User: Here is the target, a DUF3768 domain-containing protein from Mesorhizobium: MSRALDGTVIKTRSLNDDLRIHRLGGSIVITSGISALGPSTVRDIISAITAFDGFTSENDPYGEHDCAVMTVSEMKIIWKIDYYDLSRRYHSPGPSDRNVTSRVMTIMRAGEY

And here is the starting nanobody: QVKLEESGGGLVQAGGSLRLSCAASGSTFLMKYMGWFRQAPGKEREFVADISTSSGRTYYADSVKGRFTIYRDNYKNTVYLQMNSLKPEDTAVYYCNAYILLDQKKYWGQGTQVTVSS

Predicted starting complex, target first:
Amino acid sequence: MSRALDGTVIKTRSLNDDLRIHRLGGSIVITSGISALGPSTVRDIISAITAFDGFTSENDPYGEHDCAVMTVSEMKIIWKIDYYDLSRRYHSPGPSDRNVTSRVMTIMRAGEY
Amino acid sequence: QVKLEESGGGLVQAGGSLRLSCAASGSTFLMKYMGWFRQAPGKEREFVADISTSSGRTYYADSVKGRFTIYRDNYKNTVYLQMNSLKPEDTAVYYCNAYILLDQKKYWGQGTQVTVSS
């Protein structure tokens, strides 16, 4: 049986997609490993992240669209959205509520961590 | 490499409770979710519960809803399964699992036996 999505999952996914696809509702940061590839390659990586559609029931069973590993120009990269409170010191008390969440997408090379 | 180590299994009377633990060690970066499956003798391994490491959302098999609670301790990379109102049909080997996004792979523990006597 697939997992039934509730309203908070759908809202969380929508907010994550707004950031990933439209660059809205949060911050995007890149690691030094990504930055070192140069601005043209960074733009290609961001465009690929925008276009990503490889979520499956195994890798994203809750349908949150919060992270993925993918290959761009033969490079394995990772992007991940983290949910902080507005001070960015603690976890968000409600990731589906943008009024209490600072949403940050980090883009990194595989193996940096 | 990720190592999953279960504990907390044992023998309990029907109606009783047990808490299982599963500690993850090794390369646990980007662990997407942790959870539990179980396998009774002569049966296929079946899903019990899991929890998202990012949102803390949980999901349960219908057969355990209301009786079992999954939760985790982010500081210890440990997931727990609180099993209440145990029934003989809950008797099984319980396996911890975790999905590591970077490896695109599930990892499994060795299992811990839970036996519920009538």
């Amino acid at each position: 049986m697939s997992r039934a999505l509730d309203g908070t999952v759908i809202k969380t996914r929508s907010l994550n997609d707004d950031l990933r696809i439209h660059r809205l509702g949060g911050s995007i940061v890149i690691t030094s490993g990504i930055s070192a590839l140069g601005p043209s390659t960074v733009r290609d990586i961001i465009s690929a992240i925008t276009a990503f559609d490889g979520f499956t029931s195994e890798n994203d069973p809750y349908g949150e669209h919060d992270c993925a590993v993918m290959t761009v120009s033969e490079m394995k990269i990772i992007w991940k959205i983290d949910y902080y409170d507005l001070s960015r010191r603690y976890h968000s008390p409600g990731p589906s509520d943008r009024n209490v969440t600072s949403r940050v997408m980090t883009i990194m090379r595989a193996g940096e961590y | 490499q990720v190592k999953l180590e279960e504990s907390g299994g044992g023998l309990v009377q029907a109606g009783g409770s047990l808490r299982l633990s599963c500690a993850a060690s090794g390369s646990t970066f980007l662990m997407k979710y942790m959870g539990w499956f179980r396998q009774a003798p002569g049966k296929e391994r079946e899903f019990v519960a899991d929890i998202s490491t990012s949102s803390g959302r949980t999901y349960y098999a219908d057969s355990v809803k209301g009786r079992f609670t999954i939760y985790r301790d982010n500081y210890k990379n440990t997931v727990y399964l609180q099993m209440n109102s145990l029934k003989p049909e809950d008797t099984a080997v319980y396996y911890c699992n975790a999905y590591i996004l970077l490896d695109q792979k599930k990892y499994w523990g060795q299992g811990t036996q839970v036996t519920v006597s009538s």

Where do they meet?

Advisor: The site centres on the target's acidic loop from E58 to D66, which includes Y62. The nanobody's CDR2 gathers around that tyrosine, while CDR1 and CDR3 also reach a largely nonpolar patch at target V69, I78 and M108. Numbering is sequential along each chain, not by an antibody scheme. Every structure and binding verdict here comes from computation rather than experiment.

User: What does F29L+Y99H+L102M do to the nanobody?

Advisor: F29 rests on target M108 and Y113, Y99 on target E58 and N59, and L102 on target I78 and A110, with a backbone hydrogen bond to K76. The variant ranks far worse. L29 loses target M108, H99 only grazes E58, and M102 drops the K76 bond. Thinner packing may be responsible, but no single swap can be blamed.

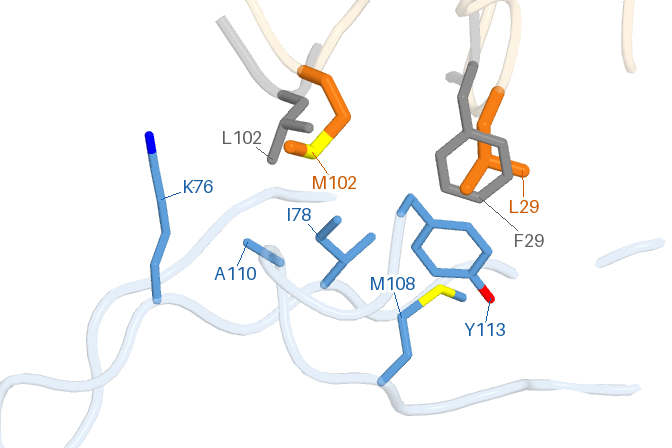
L102M and F29L, with old side chains gray, new ones orange, and target K76, I78, M108 and Y113 blue. Dashes in these pictures mark polar contacts in a single prediction; the discussion ignores those that don't recur across predictions.

User: And Y59H+Y99W?

Advisor: Y59 lies against target R3 and Y62, its backbone bonding to the latter, while Y99 covers target E58 and N59. This variant is less likely to bind, by the model. H59 gains a hydrogen bond to target R3 but loses the one to Y62, which may be the cost, since W99 keeps the same neighbours.

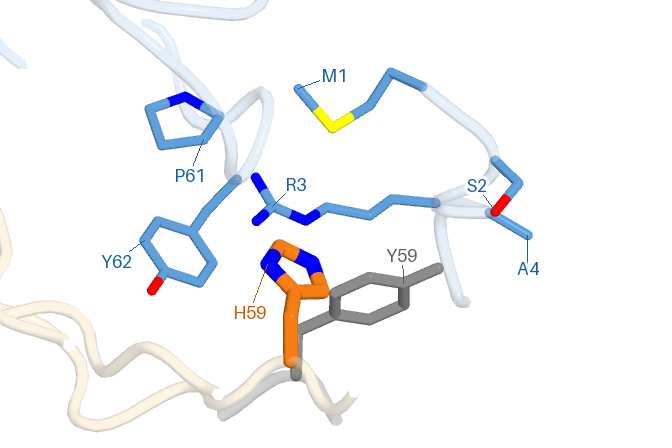
Y59H beside target R3 and Y62.

User: What about L30F+L102A?

Advisor: L30 touches target I78 and K80, and L102 meets target K76, I78 and A110. The ranking is about the same, so the parent sequence, the best so far, stays. F30 adds target M108, while A102 makes only faint contact. A gain and a loss may cancel, or neither may matter much.

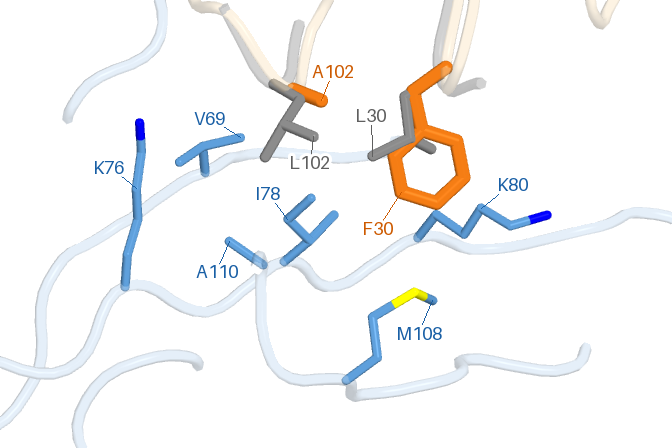
L30F and L102A with target K76, I78, K80 and M108.

User: What happens with Y33N?

Advisor: Y33, in CDR1, hydrogen-bonds to the backbone of target E58 and leans on P61. The variant is expected to be a weaker binder. N33 touches target Y62 instead, probably because asparagine is too short to reach the old partners.

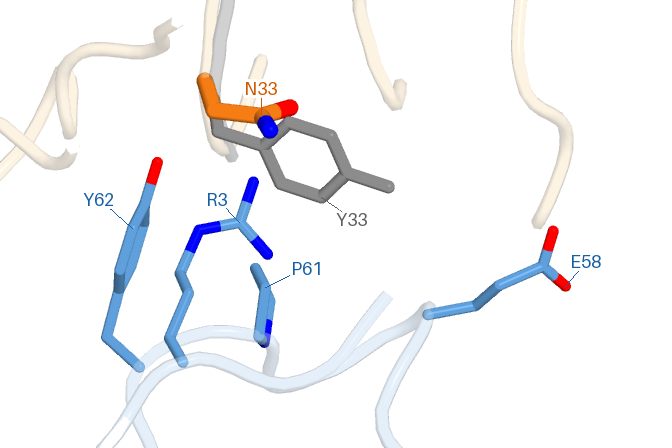
Y33N near target E58, P61 and Y62.

User: How does L30V+Y99E+L102E fare?

Advisor: Both leucines contact target I78, and Y99 sits against target E58 and N59. The variant ranks far worse. Its placement is too uncertain to read contacts from. Plausibly, glutamate suits neither the acidic loop nor the nonpolar patch.

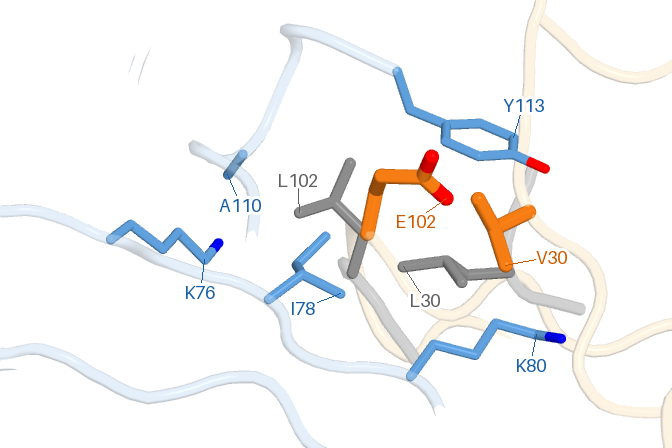
L102E and L30V with target K76, I78 and K80.

User: And L30N alone?

Advisor: L30, in CDR1, lies across target I78 and K80. By the model, binding becomes less likely. N30 hardly reaches either residue, suggesting that a small polar amide is a poor substitute for a hydrophobic side chain here.

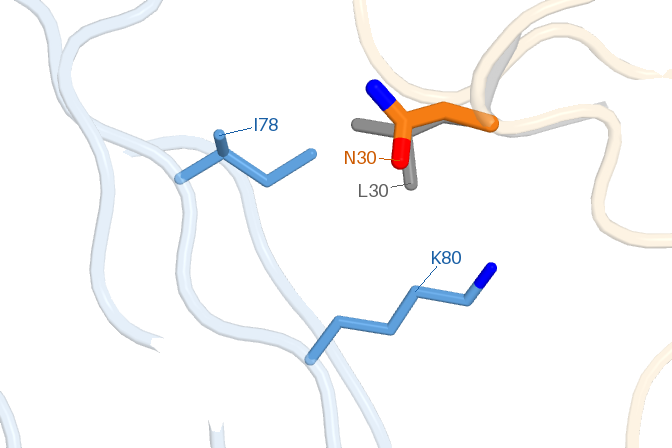
L30N next to target I78 and K80.

User: What does R57L do?

Advisor: R57, in CDR2, forms salt bridges with target D6 and E64, hydrogen-bonds to T8, and touches V9 and Y62. The variant ranks better and becomes the parent sequence. L57 gives up the bridges and target T8 but keeps V9 and Y62. Binder S52 now bonds to target E64, and binder Y59 to the backbone of target M1. A shorter side chain may let its neighbours settle, and salt bridges often barely repay the cost of shedding water.

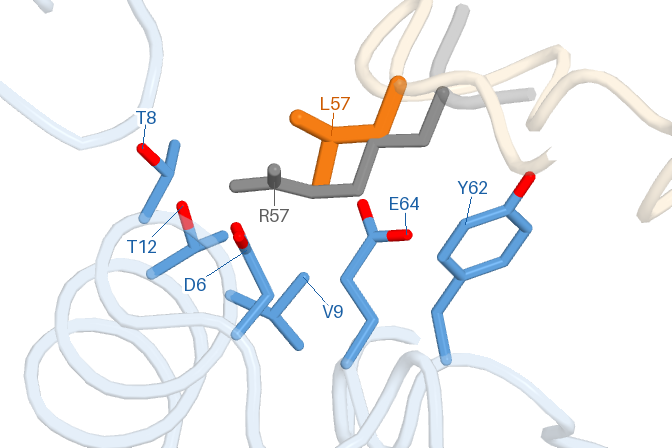
R57L among target D6, T8, V9, Y62 and E64.

User: What about Y59L?

Advisor: Y59 now hydrogen-bonds to target M1 and Y62 and lies against R3. A much weaker binder is expected. L59 touches target R3, P61 and Y62 but loses the hydrogen bonds, so nonpolar contact alone seems insufficient here.

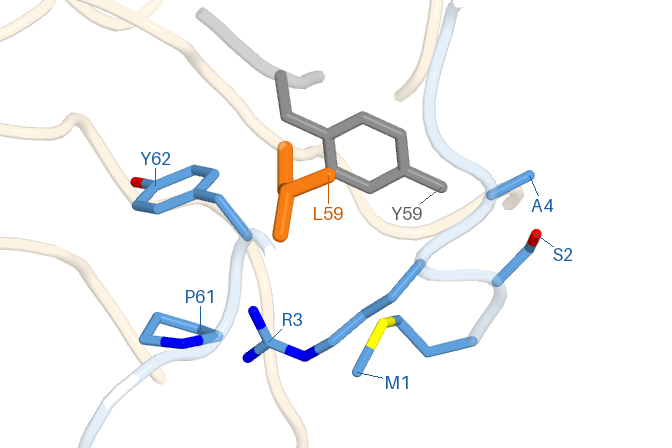
Y59L beside target M1, R3, P61 and Y62.

User: And L102M by itself?

Advisor: In this parent sequence, L102 of CDR3 touches target I78 and Y113. The variant is about as likely to bind, by the model, and is not kept. M102 retains only target I78, which suggests a tolerant position.

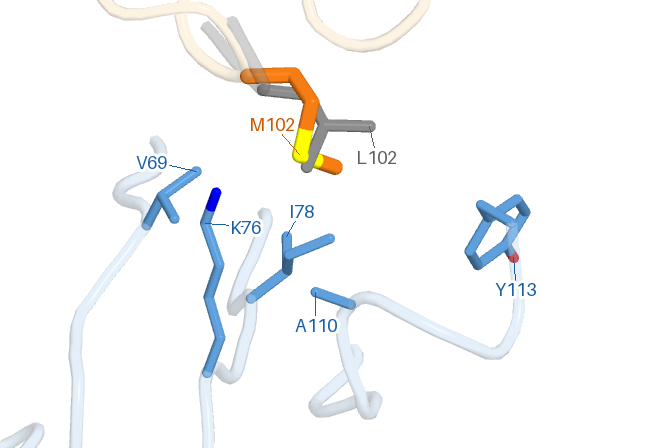
L102M near target I78 and Y113.

User: How does I51V+Y59H+Y99W fare?

Advisor: I51 just brushes target Y62, Y59 engages target M1, R3 and Y62, and Y99 meets target E58 and N59. This combination ranks far worse. V51 gains a backbone bond to target Y62 and W99 keeps its partners, but H59 loses R3 and its hydrogen bonds. That points toward binder position 59 without isolating it.

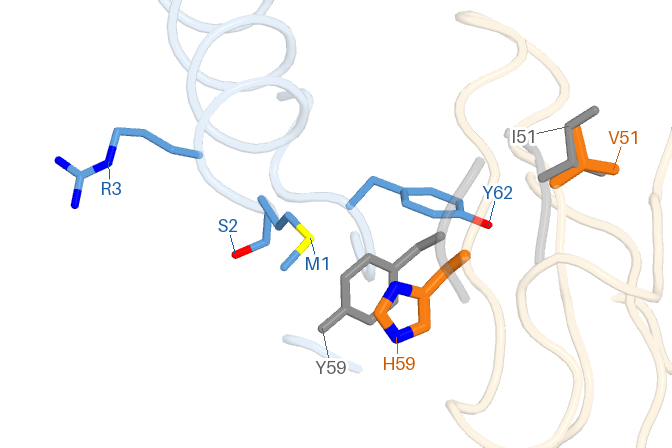
Y59H and I51V with target M1, R3 and Y62.

User: What happens with L30F+S52K+L102A?

Advisor: L30 touches target I78 and K80, and L102 target I78 and Y113. S52, in CDR2, sits against target Y62 and bonds to E64. The variant is more likely to bind, by the model, and all three swaps enter the parent sequence. K52 forms salt bridges with target E64 and D66, F30 rests on K80, and A102's backbone bonds to K76. Because L30F+L102A made little difference in the starting design, the likely contributor is the lysine, whose charge complements the acidic loop.

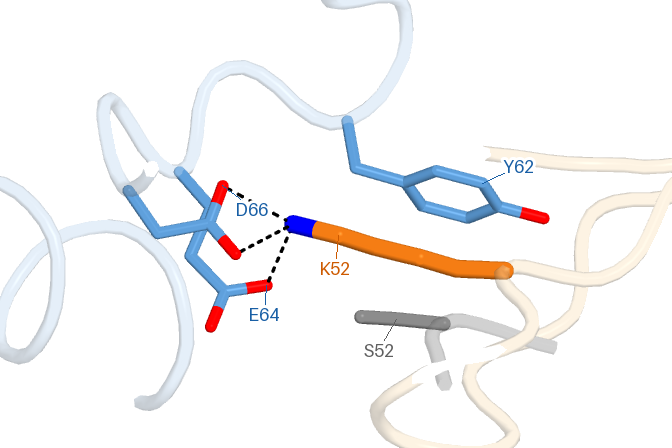
S52K beside target Y62, E64 and D66.

User: And K32S+L57S?

Advisor: K32, in CDR1, has a salt bridge to target D60 and contacts N59 and C67. L57 lies on target V9 and Y62. This variant is expected to be a stronger binder and becomes the parent sequence. S32 makes little contact, while S57 keeps target Y62 and adds a hydrogen bond to E64. Binder S54 regains a bond to target D66, though binder K52 loses its E64 bridge. Smaller side chains may fit around the loop more easily, but neither swap is tested alone.

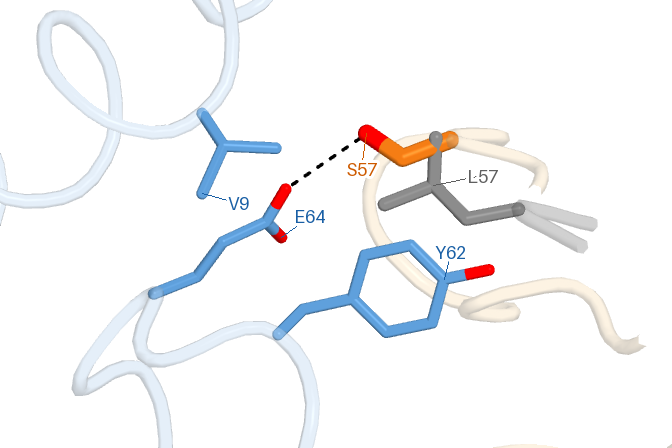
L57S with target V9, Y62 and E64.

User: What about Y33N+S57V?

Advisor: Y33 holds target E58 and P61, and S57 bonds to target Y62 and E64. The pair ranks far worse. Both new residues only skim the target, the nanobody shifts, and binder D50 loses its salt bridge to target R3. Y33N was already unfavourable alone, and losing the serine hydroxyl may add to that.

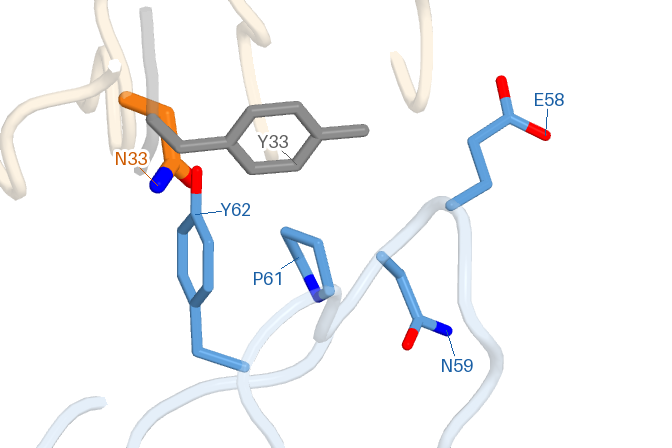
Y33N near target E58, N59, P61 and Y62.

User: What does D50Y+L101M do?

Advisor: D50, in CDR2, pairs with target R3 and hydrogen-bonds to Y62. L101, in CDR3, covers target C67, A68, V69 and I78. Binding is far less likely, by the model. The nanobody changes position, Y50 touches only target P61, and M101 loses I78. Removing the aspartate's polar network seems the larger disruption, though the two effects cannot be separated.

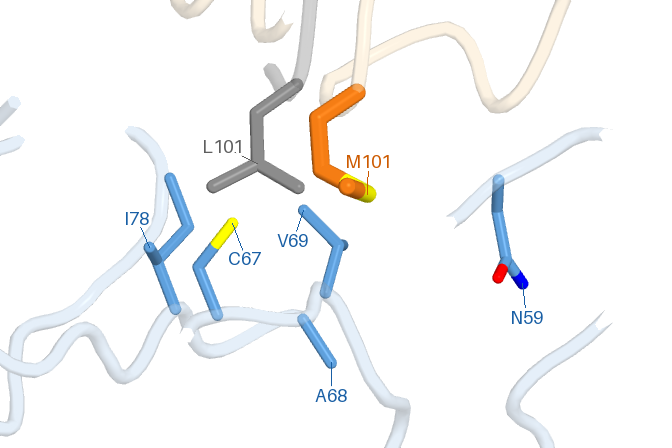
L101M against target C67, A68, V69 and I78.

User: How does Y33H+S57I+Y59K fare?

Advisor: Y33 bonds to target E58, S57 to target Y62 and E64, and Y59 to target S2 and Y62. The variant is expected to be a far weaker binder. Those bonds disappear, as does binder D50's bridge to target R3. H33 keeps target P61, I57 keeps Y62, and K59 bonds to the P61 backbone. Lost hydrogen bonds and a positive charge near target R3 could both contribute.

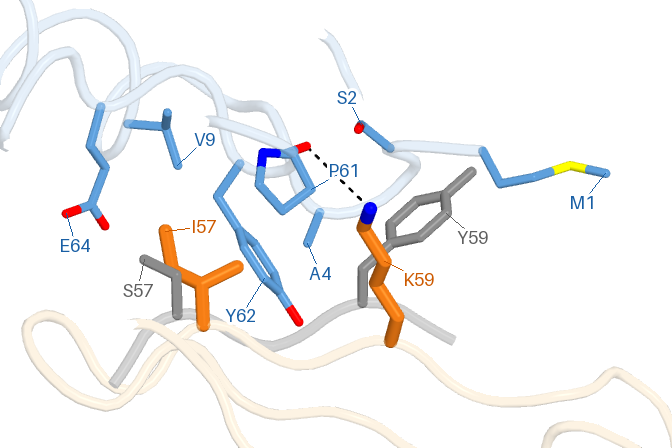
Y59K and S57I with target S2, P61, Y62 and E64.

User: And F29A+Y99L?

Advisor: F29 spans target I78, M108 and Y113, while Y99 lies along target E58 and N59. This variant ranks far worse. A29 has no lasting contact, and L99 scarcely reaches the loop. Binder F30 takes over F29's former partners, but apparently cannot make up for the two missing rings.

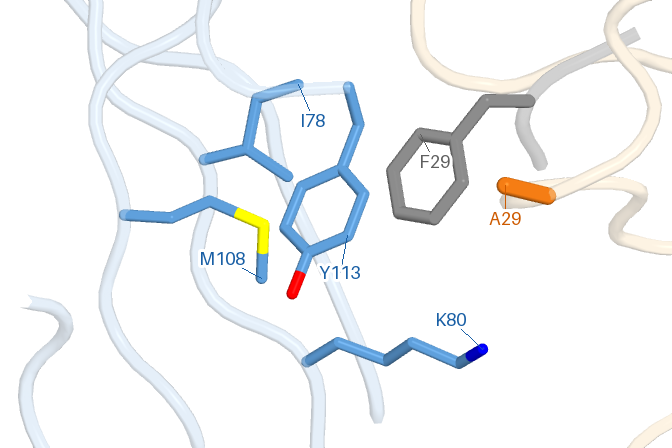
F29A near target I78, M108 and Y113.

User: Which design is best overall?

Advisor: The one carrying L30F+K32S+S52K+R57S+L102A, with position 57 passing through leucine on the way. It ranks far better than the start, and its interface is predicted with confidence.

Its sequence is: QVKLEESGGGLVQAGGSLRLSCAASGSTFFMSYMGWFRQAPGKEREFVADIKTSSGSTYYADSVKGRFTIYRDNYKNTVYLQMNSLKPEDTAVYYCNAYILADQKKYWGQGTQVTVSS

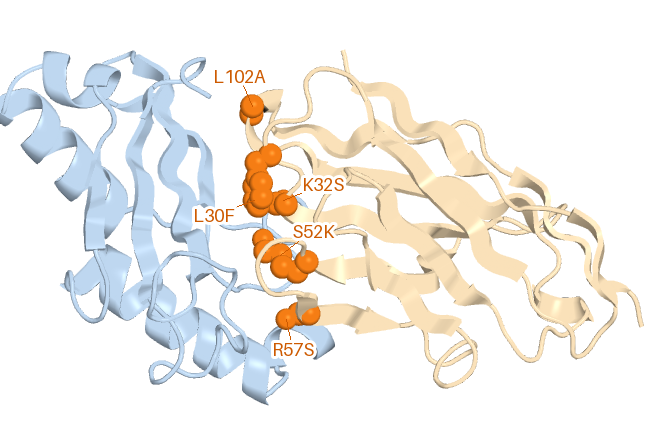
The whole final complex, with the target pale blue, the binder pale orange, and side chains that differ from the start as orange spheres.

User: What does this target want from a binder?

Advisor: The predictions favour a polar CDR2 fitted around target Y62. Binder D50 pairs with target R3, a lysine at 52 meets target D66, and serines at 54, 55 and 57 offer hydrogen bonds to target E64 and D66. Binder position 57 does not need arginine, despite its salt bridges.

They also favour tyrosines at binder positions 33 and 59, where a ring and hydrogen bonding come together, and single swaps support both. On the nonpolar patch, they favour an aromatic residue at binder 29, leucine or phenylalanine at 30, and leucine at 101, with binder Y99 against the neighbouring loop. The evidence for 29, 50, 99 and 101 comes only from combined swaps. Binder positions 32 and 102 can be small.

The predictions argue against asparagine at binder 30 or 33 and against replacing Y59. More tentatively, they disfavour shrinking F29, replacing Y99, trading D50 for a bulky ring, and placing acidic side chains at 99 and 102.